The binder covers a largely helical patch of macrophage migration inhibitory factor, where small side chains and exposed backbone near the start of the chain lie beside a later helix and its cluster of charged residues.

Target: MPMFVVNTNVPRASVPDGLLSELTQQLAQATGKPAQYIAVHVVPDQLMTFGGSSEPCALCSLHSIGKIGGAQNRSYSKLLCGLLTERLRISPDRIYINFCDMNAANVGWNGSTFA

Starting antibody Fv: VH: EVQLVQSGAEVKKPGESLKISCKGSGYDFTSYRIGWVRQMPGKGLEWMGDILPRADFSYYSEKFKVQVTISADKSISTAYLQWSSLKASDTAMYYCAREPKEKNRALEYWGQGTLVTVSS VL: DIVMTQTPLSLSVTPGQPASISCRSSQSLLGASGNNRLHWYLQKPGQSPQLLIYEASNRFEGVPDRFSGSGSGTDFTLKISRVEAEDVGVYYCMQDYGKSFTFGQGTKVEIK

The two are predicted to dock like this:
């Protein structure tokens, strides 16, 4: 159940066609979770600042049932900031990612929970 | 068949404005970034920035961010590099080059260059 | 900015002999997807630059197989297995990893 959301002021037309597929595959490799249970959402054209500046920036979250922790989160930060920099031209010092470890009982899917 | 054709050489005086052009043909112009590269006389190459015409989204090298404007006109498949007030130190050869659609930013196809000379 | 350092700055080569050019970056150029963000260009006398090698080791279309690239991270090498007269010019490495893309200072290759 990894869920990855990117909110950014980068224009929609600047988002590469293959970005969602790439993020899905890279998160599957990094988390060890099946790609079919990974959801990715990129939200461009947002009214945003970072440090008072309207330069390209992103506010992100990665929710997962497990696979969230100190060393893992450092690896995710390097991977995800790298991809957003390379694909969206967002400087990594203008990216925040919240890492959220979810209780399976608090994640709904297919009419039930993962508990 | 990918071609980038740049405007002709320019001789200018300090303080004058200038807009040079790069016309792309043989491909979907709006879908590929066009970068600009400066080469000062007898010197190496300096990346100045690029633009994605589809998004009208320019990205500048920090060195050049306030010195030039990069723009495009999709209707005529043309990218531009523009100065509001030229300096003698702007004397250089300027190249446009097309980047790949996705993943890397290698400069795959290059224009022939535009020589800009700024002197009194 | 990422500093790119080329060695040697000038190289004089007997035709038919190999040549090797080194490029070192001030930080790793290994991209998030495992690709090296390092490219090689040749500028022949009086011409625009042309792409030779992208992502450290991939030859661009139309580039002869006597050109090869290798290396990873911070240290990269361009090799010409048998230098020909048409290979004369200035060779540049370039990184596209950082906020601004930067070139090495160039290596001039001449035939002696």

All structures and outcomes here are computed, and none has been confirmed by experiment. H: and L: mark the antibody's heavy and light chains, and residues without a prefix belong to the target. Numbering is sequential along each chain.

Q: H:L52 rests against S14, and H:E99 forms a salt bridge with R89. What is H:L52->E + H:E99->R likely to do to binding?

A: Likely diminish it. No reliable pose emerges. Reversing the charge beside R89 plausibly turns attraction into repulsion, though losing the leucine may also matter.

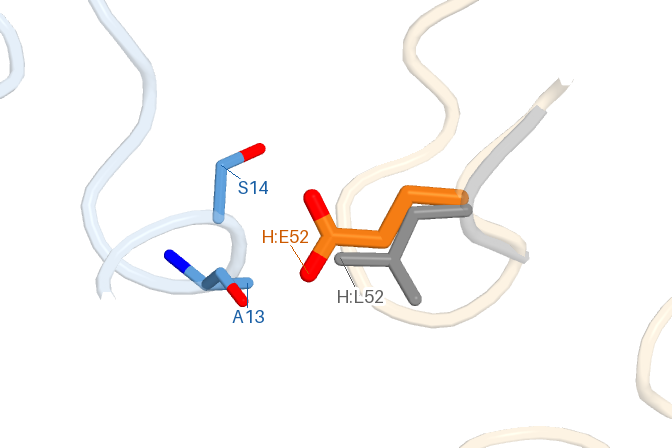
H:L52->E beside A13 and S14, with the old side chain gray, the new one orange and target residues blue. Throughout, dashed lines are the polar contacts of just the one model drawn; the discussion ignores those that don't recur across predictions.

Q: H:R54 touches A13 and hydrogen-bonds to its backbone. L:A32 sits against G82 and L83, its backbone bonding to E86. Is H:R54->I + L:A32->K predicted to be a better binder, a worse one, or equivalent?

A: A worse binder, with uncertain placement. Lysine may be too long for alanine's snug spot on the helix, but neither replacement is tested alone.

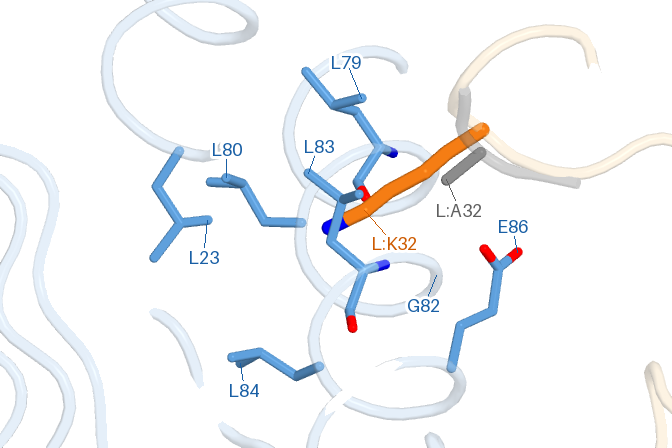
L:A32->K laid onto the earlier pose, near G82, L83 and E86.

Q: H:A55 contacts A13 and S14, and H:F57 leans on P11. Which word fits the expected binding of H:A55->M + H:F57->W: stronger or weaker?

A: Weaker. The complex cannot be modelled with confidence. Both side chains grow, so crowding is a reasonable guess.

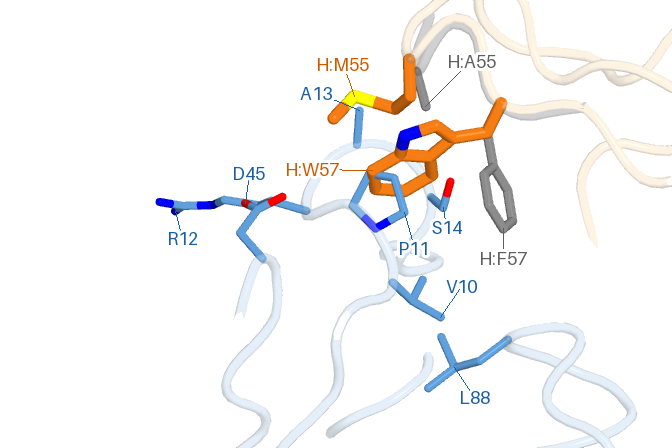
H:A55->M + H:F57->W laid onto the earlier pose, around P11, A13 and S14.

Q: H:K103 lies against R87 and bonds to it through its own backbone, while L:S33 hydrogen-bonds to E22. How is H:K103->Q + L:S33->E likely to affect binding?

A: It likely diminishes it. There is no dependable pose to inspect, but the new glutamate could be repelled by E22.

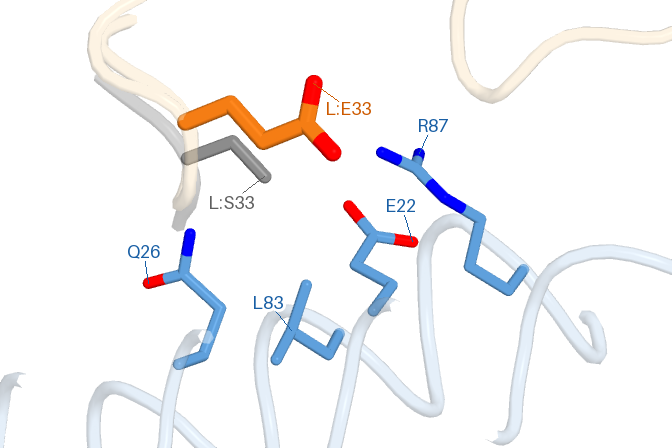
L:S33->E laid onto the earlier pose, near E22, Q26 and R87.

Q: H:L52->V alone shortens the side chain resting on S14. Should we expect a better binder, a worse one, or an equivalent?

A: A worse one, again without a clear pose. Valine stays hydrophobic, which suggests that leucine's reach and shape matter here.

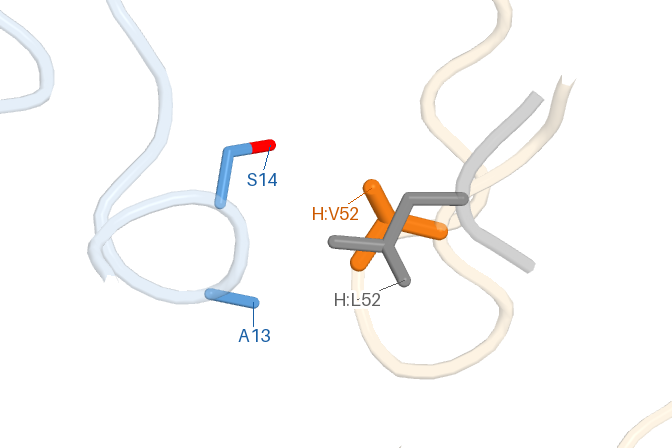
H:L52->V next to A13 and S14.

Q: H:R33 sits close to another arginine, the target's R89. Is predicted binding stronger or weaker with H:R33->F?

A: Stronger, and this design becomes the running best. The phenylalanine only grazes R89, and L:S33 loses its hydrogen bond to E22. The gain therefore probably comes from relieving repulsion between positive charges.

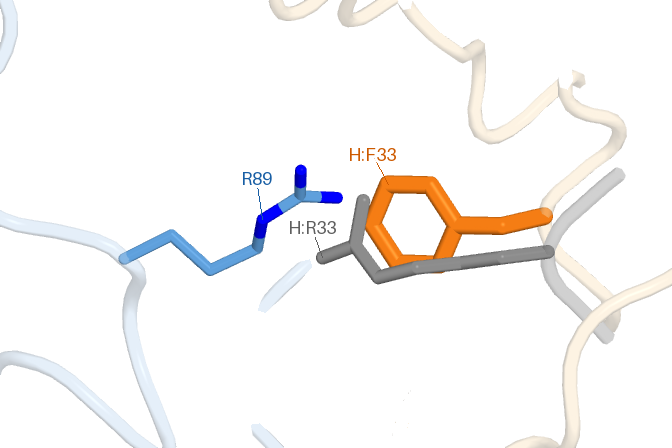
H:R33->F beside R89.

Q: H:R54 holds the backbone of A13, and H:Y59 lies against R89. What is H:R54->V + H:Y59->W likely to do to binding?

A: Likely enhance it, and both replacements carry forward. The tryptophan keeps the R89 contact and adds a hydrogen bond to its backbone. Valine hardly reaches A13, but H:K101 now bonds to that residue's backbone, and H:L52 contacts it in place of H:A55. The new bonds may explain the gain, though neither replacement can claim it alone.

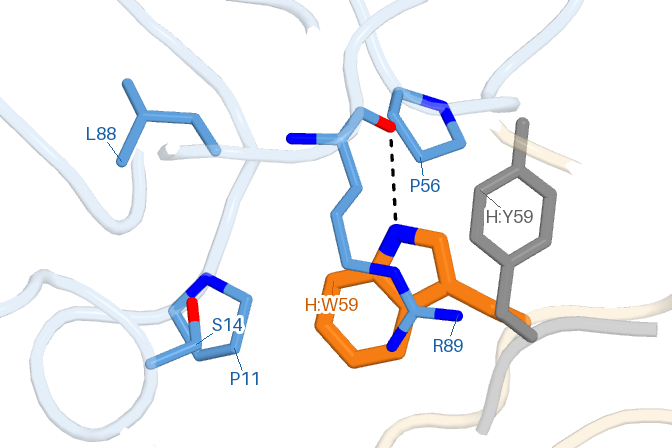
H:Y59->W with P11, L88 and R89.

Q: H:F33 brushes S14 and R89, and H:R105 holds a positive charge near R89. Is H:F33->W + H:R105->I modelled as a better binder, a worse one, or equivalent?

A: A worse binder. The tryptophan settles against R89 and H:E99 gains a salt bridge to it, while the isoleucine makes no lasting contact. However, H:W59 and H:K101 lose their hydrogen bonds to the target's backbone. The bulkier ring or the missing arginine may shift the loops enough to outweigh any relief from repulsion.

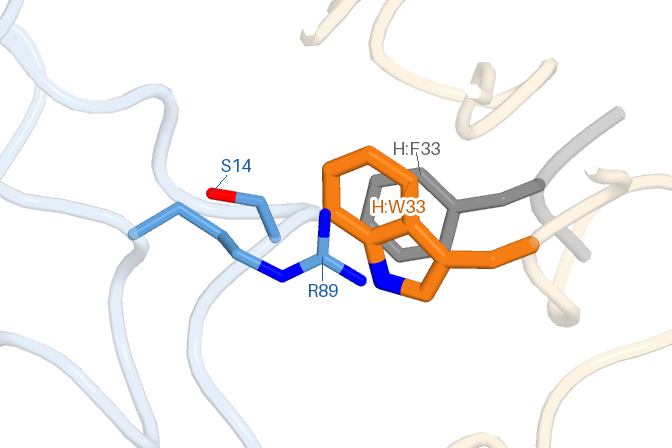
H:F33->W near S14 and R89.

Q: H:F57 contacts P11 and P56, while H:W59 rests on R89 and bonds to its backbone. Pick the word for the predicted binding of H:F57->K + H:W59->Y: stronger or weaker?

A: Stronger, making this the running best. The restored tyrosine touches R89 without the backbone bond, and the lysine only skims S14 and P56. Elsewhere, H:F33 closes on R89, H:V54 settles on A13 as H:L52 leaves it, and H:K101 adds a bond to the backbone of V15. The benefit seems to lie in how the neighbours fit, since the replaced residues' own contacts do not explain it.

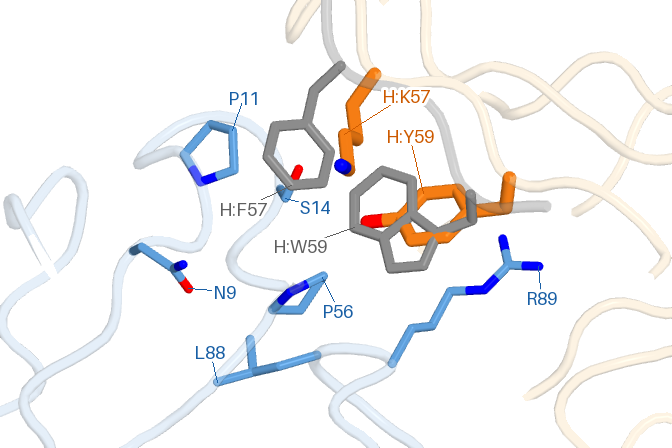
H:F57->K + H:W59->Y among P11, S14, P56 and R89.

Q: H:D50 forms a salt bridge with R89, and L:G31 just reaches E86. What is the likely effect of H:D50->I + L:G31->K on binding?

A: It likely diminishes it sharply. No trustworthy pose results. Isoleucine cannot pair with the charge of R89, but the light-chain replacement could also be responsible.

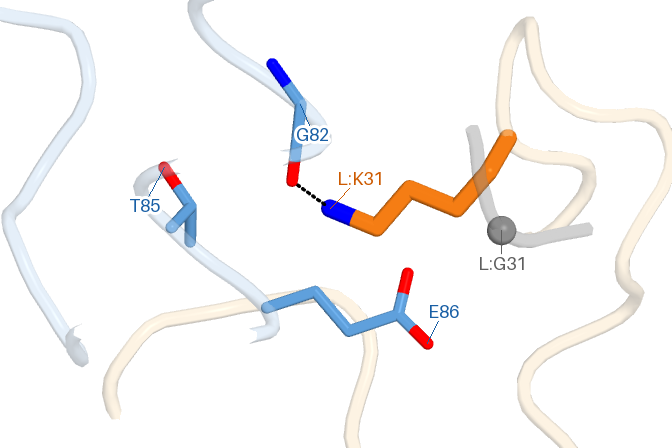
L:G31->K near G82, T85 and E86.

Q: L:G31->K alone replaces the glycine at the edge of E86 and keeps H:D50. Is the prediction a better binder, a worse one, or an equivalent?

A: A far worse binder, with its position unresolved. Lysine looks like a natural partner for E86, but the loop may need glycine's small size or backbone flexibility. Because this replacement is enough for a large drop, the cost of losing H:D50 remains unknown.

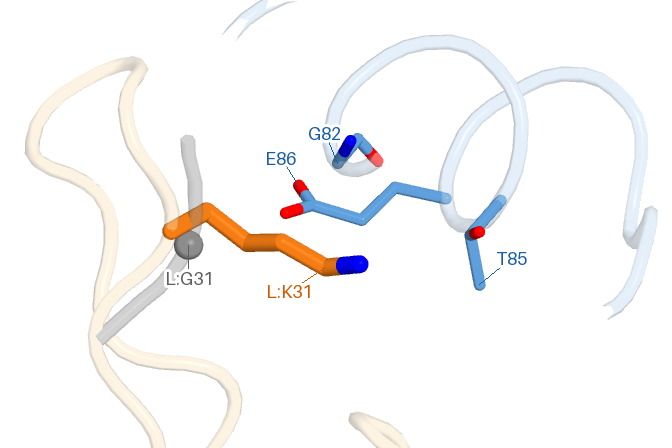
L:G31->K laid onto the earlier pose, beside G82, T85 and E86.

Q: H:D56 has no stable target contact. H:E102 lies along P16 and D17 and bonds to the backbone of D17 and G18, despite sharing the charge of D17. Is binding expected to be stronger or weaker with H:D56->N + H:E102->S?

A: Weaker. Neither new residue holds on to the target, and H:K101 loses its bonds to A13 and V15. Glutamate probably anchors this loop through backbone bonds that serine is too short to make, although a contribution from H:N56 cannot be excluded.

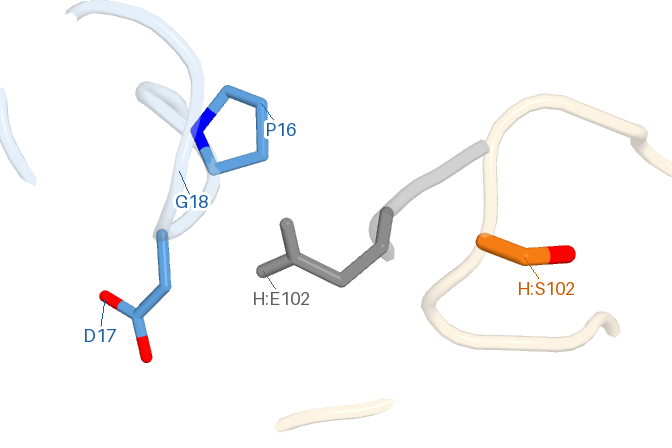
H:E102->S alongside P16, D17 and G18.

Q: H:Y59 rests against R89, and L:S33 now hydrogen-bonds to R87. What is H:Y59->S + L:S33->G likely to do to binding?

A: Likely diminish it greatly. The pose is too uncertain to read. The pair removes an aromatic surface from R89 and a hydroxyl from beside R87, and either loss could matter.

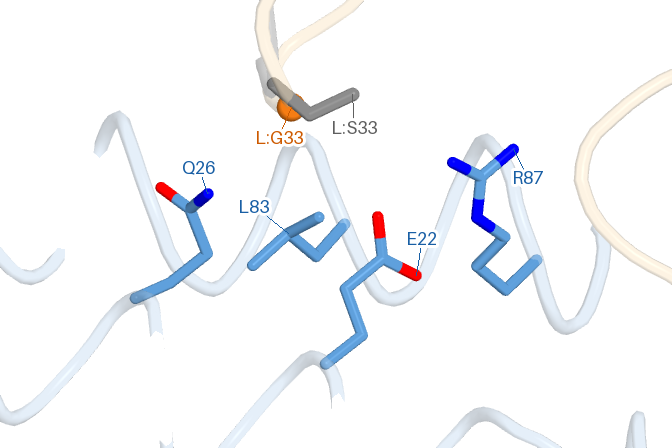
L:S33->G with E22, Q26, L83 and R87.

Q: H:F33 sits against R89, and L:Y97 makes only glancing contact with E86. Evaluate H:F33->Y + L:Y97->L: is it predicted to bind better, worse, or equally well?

A: Better, and both replacements are kept. The new tyrosine maintains the R89 contact, and the leucine fits against E86. Leucine may sit there more easily than a rigid ring, while the hydroxyl of H:Y33 may suit its polar surroundings. Their contributions cannot be separated.

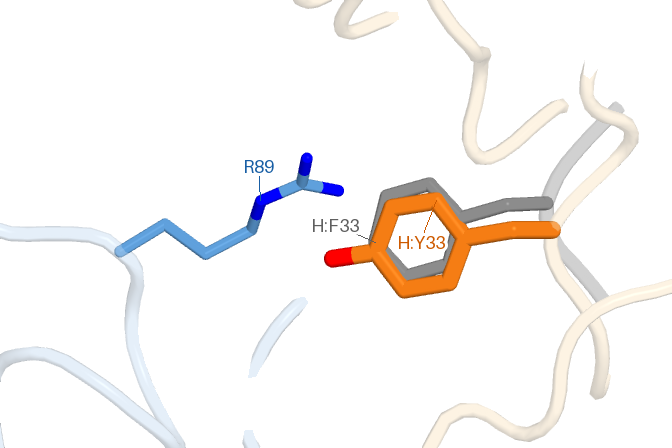
H:F33->Y next to R89.

The best design overall carries H:R33->Y + H:R54->V + H:F57->K + L:Y97->L. It is predicted to bind far better than the start, with a confidently modelled interface.

Its sequence: VH: EVQLVQSGAEVKKPGESLKISCKGSGYDFTSYYIGWVRQMPGKGLEWMGDILPVADKSYYSEKFKVQVTISADKSISTAYLQWSSLKASDTAMYYCAREPKEKNRALEYWGQGTLVTVSS VL: DIVMTQTPLSLSVTPGQPASISCRSSQSLLGASGNNRLHWYLQKPGQSPQLLIYEASNRFEGVPDRFSGSGSGTDFTLKISRVEAEDVGVYYCMQDLGKSFTFGQGTKVEIK

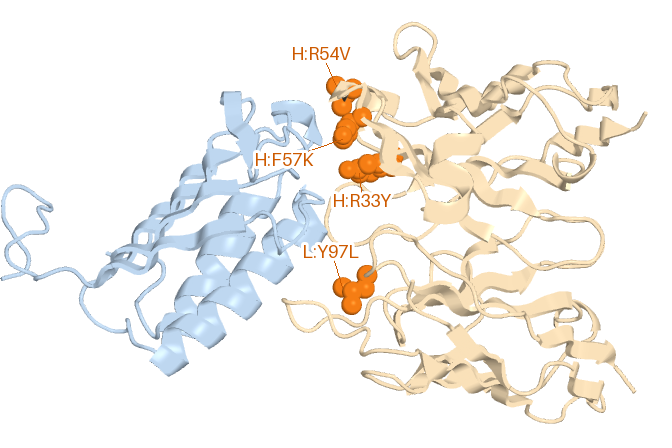
The whole final complex, with the target pale blue, the binder pale orange and side chains that differ from the start as orange spheres.

The predictions favor surrounding R89 with aromatic rings at H:33 and H:59, while the acidic H:D50 supplies a salt bridge. Removing the positive charge at H:33 is the only gain traced to a single replacement. Along A13 to G18, they favor leucine at H:52, compact side chains at H:54 and H:55, and the long, charged H:K101 and H:E102 reaching the target's backbone. Against the helix bearing E86 and R87, they favor keeping L:G31, L:A32 and L:S33 small, with L:L97 and L:R37 meeting E86 and H:K103 meeting R87.

The predictions argue most clearly against lysine at L:31 and a shorter side chain at H:52. Paired replacements also caution against extra bulk near P11 and S14 and a positive charge at H:99. Charge alone is an incomplete guide, however: H:E102 and H:R105 both sit near like charges, yet the designs that replace them are expected to bind worse.